Antibody Fv designs against the Deinococcus manganese transport regulator

The target is the manganese transport regulator from Deinococcus: MRHQDLTPSTQDYLKHLLDLGEQVTPGRLAQHLQVKPPSVTGKLRHLQQQGLIQHTPYHTITLTETGRTLAQNIQRHHQLLTLYLHQVLGYSIEDAKREAETLEHHISEKLEDRLYALLGQPTEDLTGHPIQQRSSTP

The starting Fv, with heavy (HC) and light (LC) chains each numbered sequentially: VH: QVQLQQSGPELVKPGASVKMSCKASGYTSTIDFMGWVKQRTGQGLEWIGEINPNLGLIYYNEKFKDKATLTADKSSNTAYMQLSSLTSEDSAVYFCARENFRKRVGFAYWGQGTTVTVSS VL: DIELTQSPASLSASVGETVTITCRASGNIDILLAWYQQKQGKSPQLLVYKASSLEDGVPSRFSGSGSGTQYSLKINSLQPEDFGSYYCQHDYSRELITFGGGTKLEIK

In silico complex, binder last:
Amino acid sequence: MRHQDLTPSTQDYLKHLLDLGEQVTPGRLAQHLQVKPPSVTGKLRHLQQQGLIQHTPYHTITLTETGRTLAQNIQRHHQLLTLYLHQVLGYSIEDAKREAETLEHHISEKLEDRLYALLGQPTEDLTGHPIQQRSSTP
Amino acid sequence: QVQLQQSGPELVKPGASVKMSCKASGYTSTIDFMGWVKQRTGQGLEWIGEINPNLGLIYYNEKFKDKATLTADKSSNTAYMQLSSLTSEDSAVYFCARENFRKRVGFAYWGQGTTVTVSS
Amino acid sequence: DIELTQSPASLSASVGETVTITCRASGNIDILLAWYQQKQGKSPQLLVYKASSLEDGVPSRFSGSGSGTQYSLKINSLQPEDFGSYYCQHDYSRELITFGGGTKLEIK
């Protein structure tokens, strides 16, 4: 399963679950995404049916191996795009982040590889966080 | 290791133009920009602009848009800055500078500076 | 346009003292800040990039910190070679790179 097989909304859920890390509840996720709790509940059911998360009553939400792999690849797209937009195309940090949020859902592995090489195989993103490693294991 | 070598000092008359050079040696990348910085005697640093000839991108500080023209020769790894319609306000040291593109922020490499003196 | 205000404009200190120079941005620059040392008659030298990362070859007595709009350069145990001018710089956008006004450090 590739990230492009998922809707942008589904991809955003995965990326934000990765960002929030441990102890993610449906309420915390709804607050973070600025959506109503019933919308989150429905999306989480679909994500679990797709094998991307695990969630049981009274427990936190956990990414599966497949879900984590997709989330990491989407985050890597975001990081490489923000670097390119800022460093090469002159975007402000805010504008680079905003445009990357849109573009990250749509770039191919080929474009990602070419950005990585062009930028000199970066180890850190624009704000000093480590660049996510791409995983090929779904 | 990147090294930046600038052209020698210039003594020029008001109203004239001057063109200075900055030659890069060592590692280069297609995404590297060459920046230019002005410093008047006893004053701080002012960014003039930057150029990447491989990408066809040139950025100017609005203050210098009508004063400075940035060009480059890709085959010789040399960037140029021309200053036009010189006045005493243009008397300064002009540096070329380049970032380490893997580190992102900060000019890691500087030329030795070109002194321009505008005399009546 | 995001302006940088350095303080103090000048500073006198003795060898062995610890000093702090500040740089305030008029808007959030999200750690995209560098510090330079410039000795009289020389080119600037990069000390710190991304607010807190030390450039290779810079002594560990130098450190940078800060986030948002507030940034500092700290020099522990001043040495005679540390006198000169210090500048901060941001590149919030590559279309307008900006330097602070500078801090002159004089050693007694």

All structures and effects on binding here are computed estimates, not measurements.

The first design, LC p.Lys50Leu, has an unfavorable predicted effect on binding. In CDR-L2, the lysine forms a salt bridge with target Glu124 and a hydrogen bond to the backbone of target Asp125. Leucine can make neither, which may explain why no reliable complex emerges. The starting Fv remains the template, the best design so far.

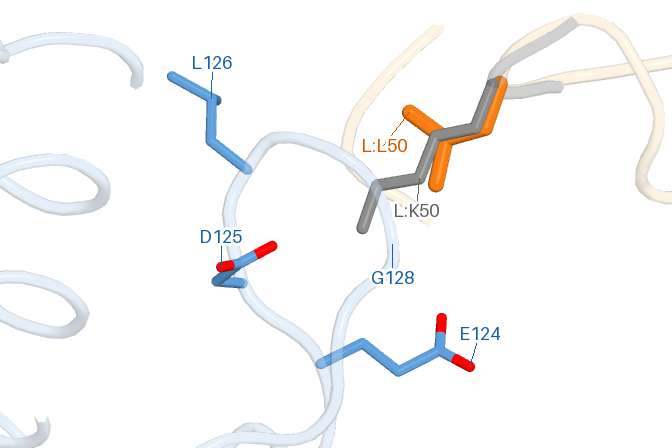
LC p.Lys50Leu near target Glu124 and Asp125, with the old side chain gray, the new one orange and target residues blue. These views use one predicted model apiece and draw its polar contacts as dashes; the text follows the consensus of the predictions, so the two can differ.

Checked computationally, HC p.Arg104Tyr looks like an upgrade. This CDR-H3 position keeps its contacts with target Leu83 and Gln87, trades a hydrogen bond to the target backbone at Leu119 for one at Glu124, and now lies against Glu124 too. A ring probably fits this surface better than a flexible, charged chain. This design becomes the template.

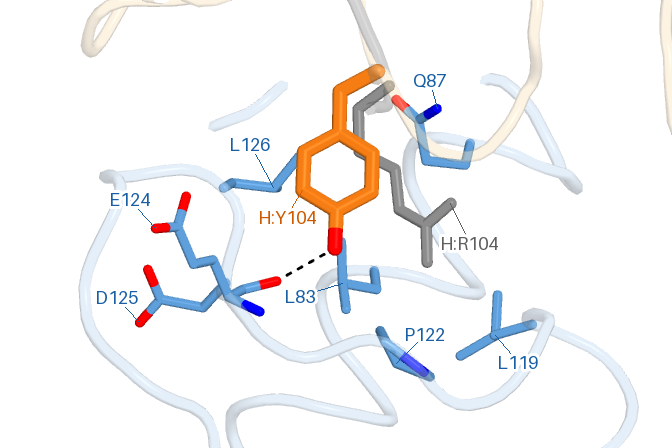
HC p.Arg104Tyr among target Leu83, Gln87, Leu119 and Glu124.

With HC p.Ile31Leu, predicted binding improves. Both side chains rest against target Leu118 from CDR-H1, so the contacts do not explain the gain. The leucine is carried forward.

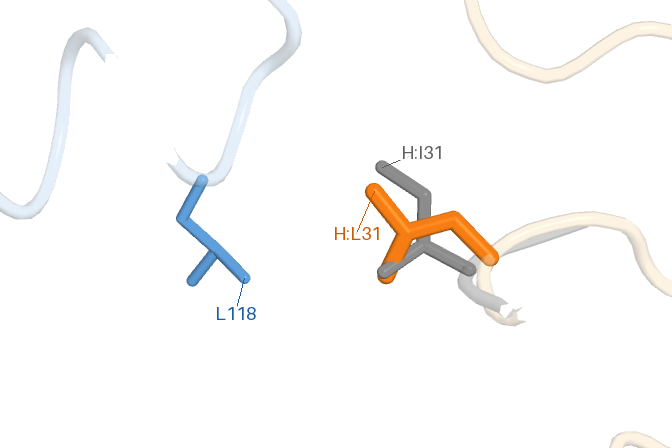
HC p.Ile31Leu beside target Leu118.

As a result of LC p.Tyr92Gly, much predicted affinity is lost. The CDR-L3 tyrosine covers target Ser92 and Ile93, while its backbone forms hydrogen bonds with target His86 and Ile93. The glycine variant cannot be placed with confidence, plausibly because it both removes the ring and loosens that backbone. The tyrosine stays.

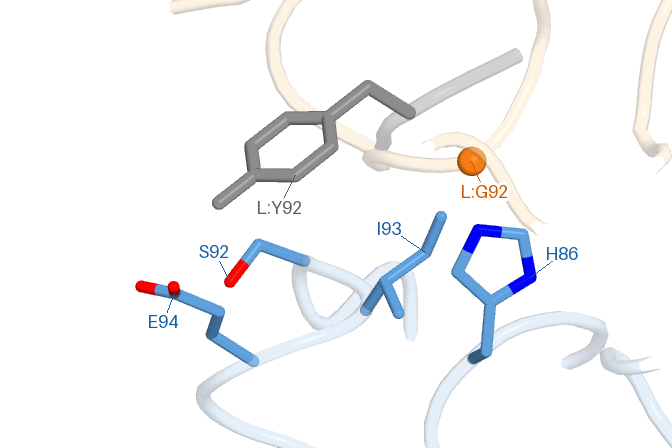
LC p.Tyr92Gly laid onto the template's pose, near target His86, Ser92 and Ile93.

The HC p.Thr30Ile variant is expected to associate about as readily as the template. Neither residue at this CDR-H1 position touches the target consistently. Elsewhere, LC Ile31 gains a backbone hydrogen bond with target Leu126, while HC Tyr59 loses contacts with target Val88 and Gly90. The replacement is not kept.

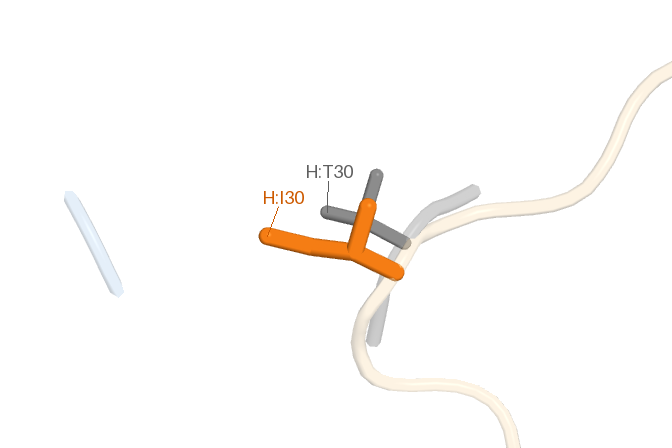
HC p.Thr30Ile, with no target residue close enough to draw.

For LC p.Asp91Ala + p.Ser93Asn, the computed effect on binding is roughly neutral. In CDR-L3, alanine preserves the hydrogen bond to target His86, which comes from the binder's backbone, and asparagine sits against target Ser92 as serine does. The template is unchanged.

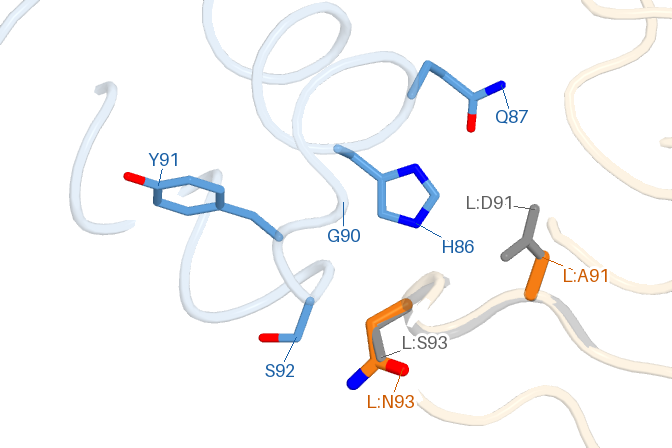
LC p.Asp91Ala + p.Ser93Asn near target His86, Gln87 and Ser92.

Once modelled, HC p.Tyr104Trp + LC p.Arg94Asp looks like a severe downgrade. The template's HC Tyr104 fits against target Leu83, Gln87 and Glu124, while LC Arg94 donates a hydrogen bond to the target Gln87 backbone and touches target Gly90. The variant has no convincing binding mode and is dropped. Tryptophan may be too bulky, and an aspartate side chain cannot donate that bond, but their effects cannot be separated.

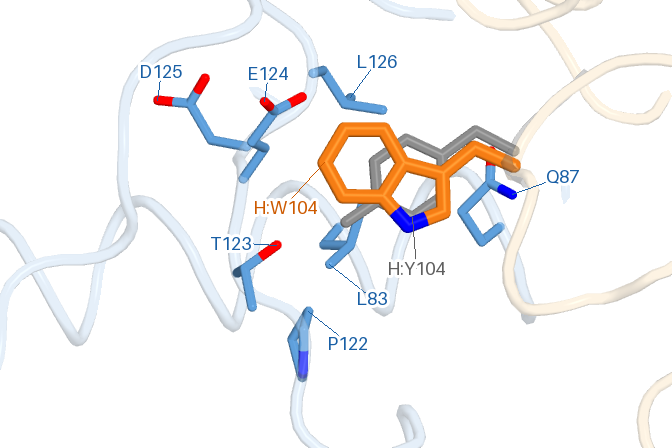
HC p.Tyr104Trp laid onto the template's pose, near target Leu83, Gln87 and Glu124.

In the case of LC p.Ser93Thr, predicted binding suffers greatly. Serine tucks against target Ser92, whereas threonine yields no dependable complex. Since the larger asparagine is tolerated alongside LC Ala91, branching next to the backbone is a likelier cause than size alone. Serine is retained.

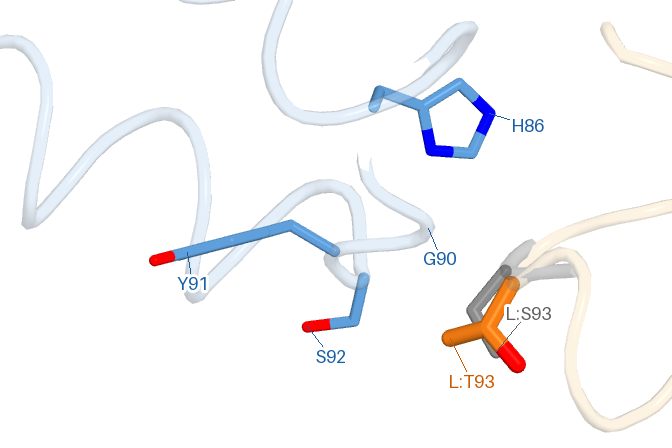
LC p.Ser93Thr beside target Gly90, Tyr91 and Ser92.

Following HC p.Phe101Ser + LC p.Leu32Ile, computed affinity falls sharply. In the template, the CDR-H3 phenylalanine meets target Gln87, Val88 and Leu119, and the CDR-L1 leucine meets target His86, Ile93 and Leu126. The variant's placement is uncertain. Lost hydrophobic packing is a reasonable explanation, though either replacement could be responsible, and neither is kept.

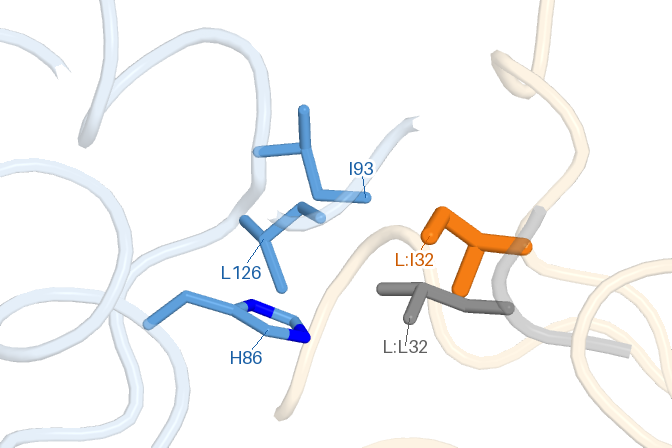
LC p.Leu32Ile among target His86, Ile93 and Leu126.

The LC p.Ile31Met variant is predicted to associate far less readily than the template. Isoleucine in CDR-L1 leans on the target loop at Thr127 and Gly128, while methionine finds no lasting contact, and LC Tyr92 also loses its packing against target Ile93. The shorter, stiffer isoleucine may suit this loop better, and it stays.

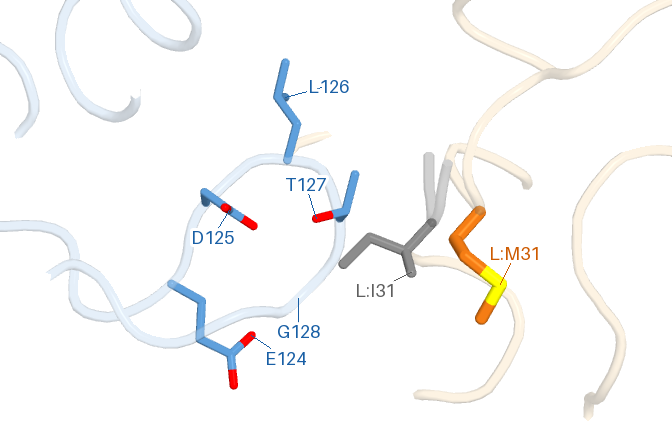
LC p.Ile31Met near target Leu126, Thr127 and Gly128.

Taken alone, LC p.Asp91Ala has a favorable predicted effect. Its backbone hydrogen bond to target His86 persists. New ones join the HC Phe101 backbone to target Gln87 and the LC Ile31 backbone to target Leu126, although HC Tyr59 loses contacts with target Val88 and Gly90. Removing the charge may help neighboring loops settle, and the earlier neutral pairing suggests that LC Asn93 offsets the benefit. This design becomes the template.

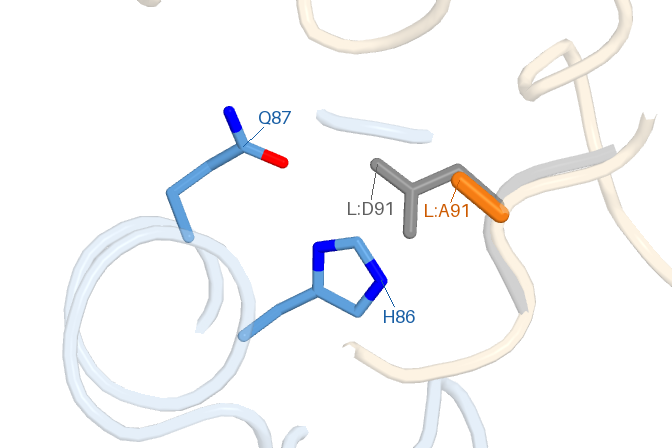
LC p.Asp91Ala beside target His86 and Gln87.

By computation, HC p.Tyr104Phe looks like a wash. Phenylalanine gives up the hydrogen bond to the target Glu124 backbone but still contacts target Leu83, Gln87 and Glu124. The ring therefore seems to matter more than the hydroxyl. The template keeps tyrosine.

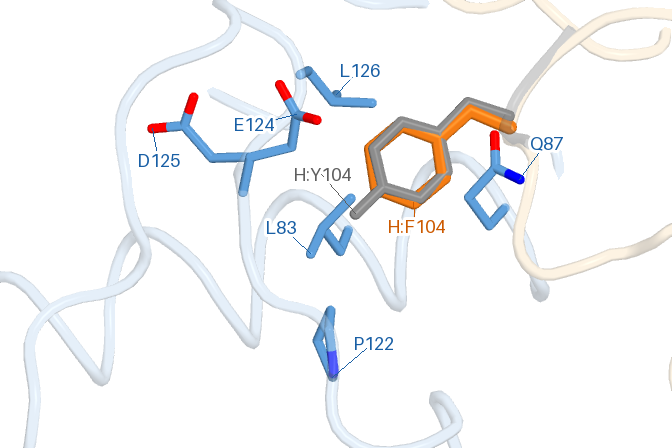
HC p.Tyr104Phe among target Leu83, Gln87 and Glu124.

As for HC p.Arg102Asn, predicted binding is essentially unaffected. The CDR-H3 arginine only grazes target Leu119 and Gly120, and asparagine just brushes Leu119, so there is apparently little to lose. The template stands.

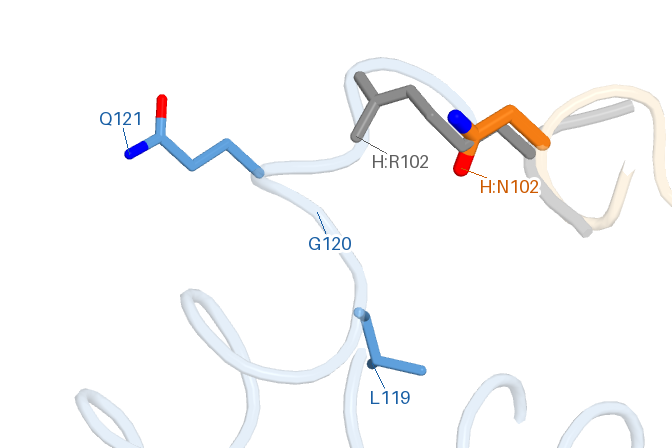
HC p.Arg102Asn near target Leu119 and Gly120.

With LC p.Leu32Met, modelled affinity is neither appreciably gained nor lost. Methionine reaches target His86, Ile93 and Leu126 as leucine does, presumably by adapting to the same largely hydrophobic patch. HC Phe101 loses its backbone hydrogen bond to target Gln87. Leucine is retained.

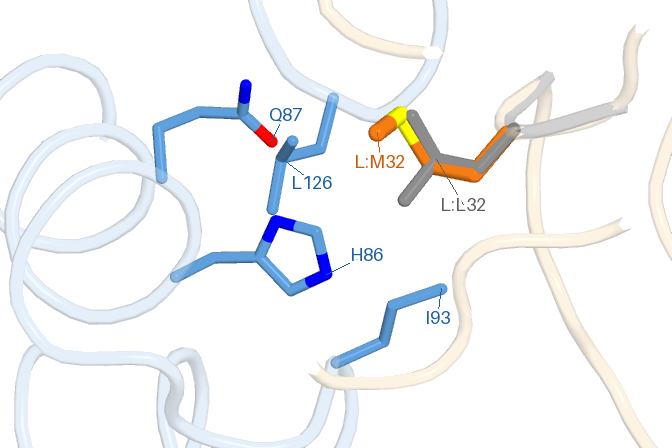
LC p.Leu32Met among target His86, Ile93 and Leu126.

The HC p.Arg102Asn + LC p.Leu96Asp variant is expected to associate more readily than the template. HC Asn102 again only skims target Leu119, and LC position 96 in CDR-L3 has no stable target contact before or after. Elsewhere, HC Leu31 shifts from target Leu118 to Leu119, HC Leu57 and Tyr59 gain contacts with target Val88, and CDR-L1 gives up some with target Leu126 and Thr127. Because the asparagine alone is neutral, the aspartate probably helps indirectly, by itself or in combination. Both are kept.

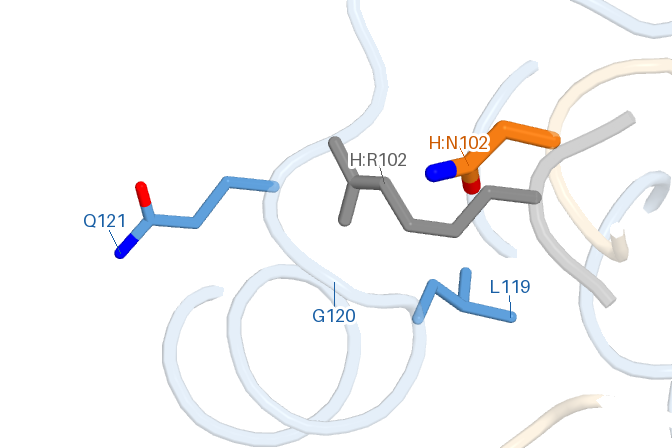
HC p.Arg102Asn beside target Leu119, Gly120 and Gln121.

The best design overall combines HC p.Ile31Leu + p.Arg102Asn + p.Arg104Tyr with LC p.Asp91Ala + p.Leu96Asp. Its interface is confidently modelled, and it is predicted to bind far better than the starting Fv.

Its sequence: VH: QVQLQQSGPELVKPGASVKMSCKASGYTSTLDFMGWVKQRTGQGLEWIGEINPNLGLIYYNEKFKDKATLTADKSSNTAYMQLSSLTSEDSAVYFCARENFNKYVGFAYWGQGTTVTVSS VL: DIELTQSPASLSASVGETVTITCRASGNIDILLAWYQQKQGKSPQLLVYKASSLEDGVPSRFSGSGSGTQYSLKINSLQPEDFGSYYCQHAYSREDITFGGGTKLEIK

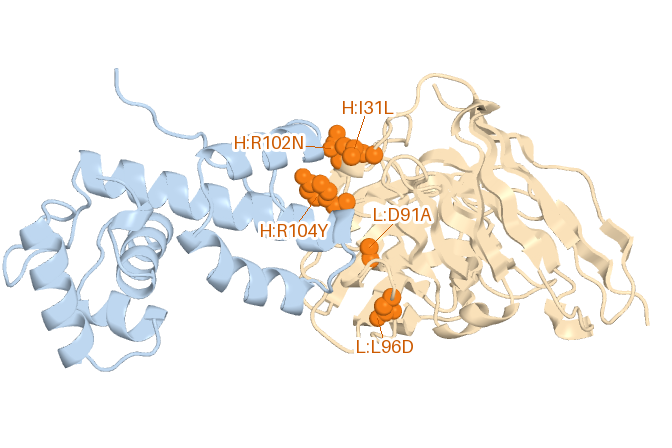
The whole final complex, with the target pale blue, the binder pale orange and the replaced side chains as orange spheres.

The predictions favor a binder that engages the target from Leu83 to Lys97 and from Leu119 to Thr127, combining hydrophobic packing with hydrogen bonds to the target backbone. On HC, they favor tyrosine or phenylalanine at 104 and leucine at 31, with Phe101 retained against target Val88 and Leu119. On LC, they favor Lys50 opposite target Glu124, Tyr92 over target Ser92 and Ile93, isoleucine at 31, leucine or methionine at 32, and the small residues Ala91 and Ser93. LC Asp96 is favored in the company of HC Asn102.

The replacements to avoid on LC are leucine at 50, glycine at 92, threonine at 93 and methionine at 31. HC Trp104 with LC Asp94, and HC Ser101 with LC Ile32, are disfavored as pairs, with their individual effects unresolved.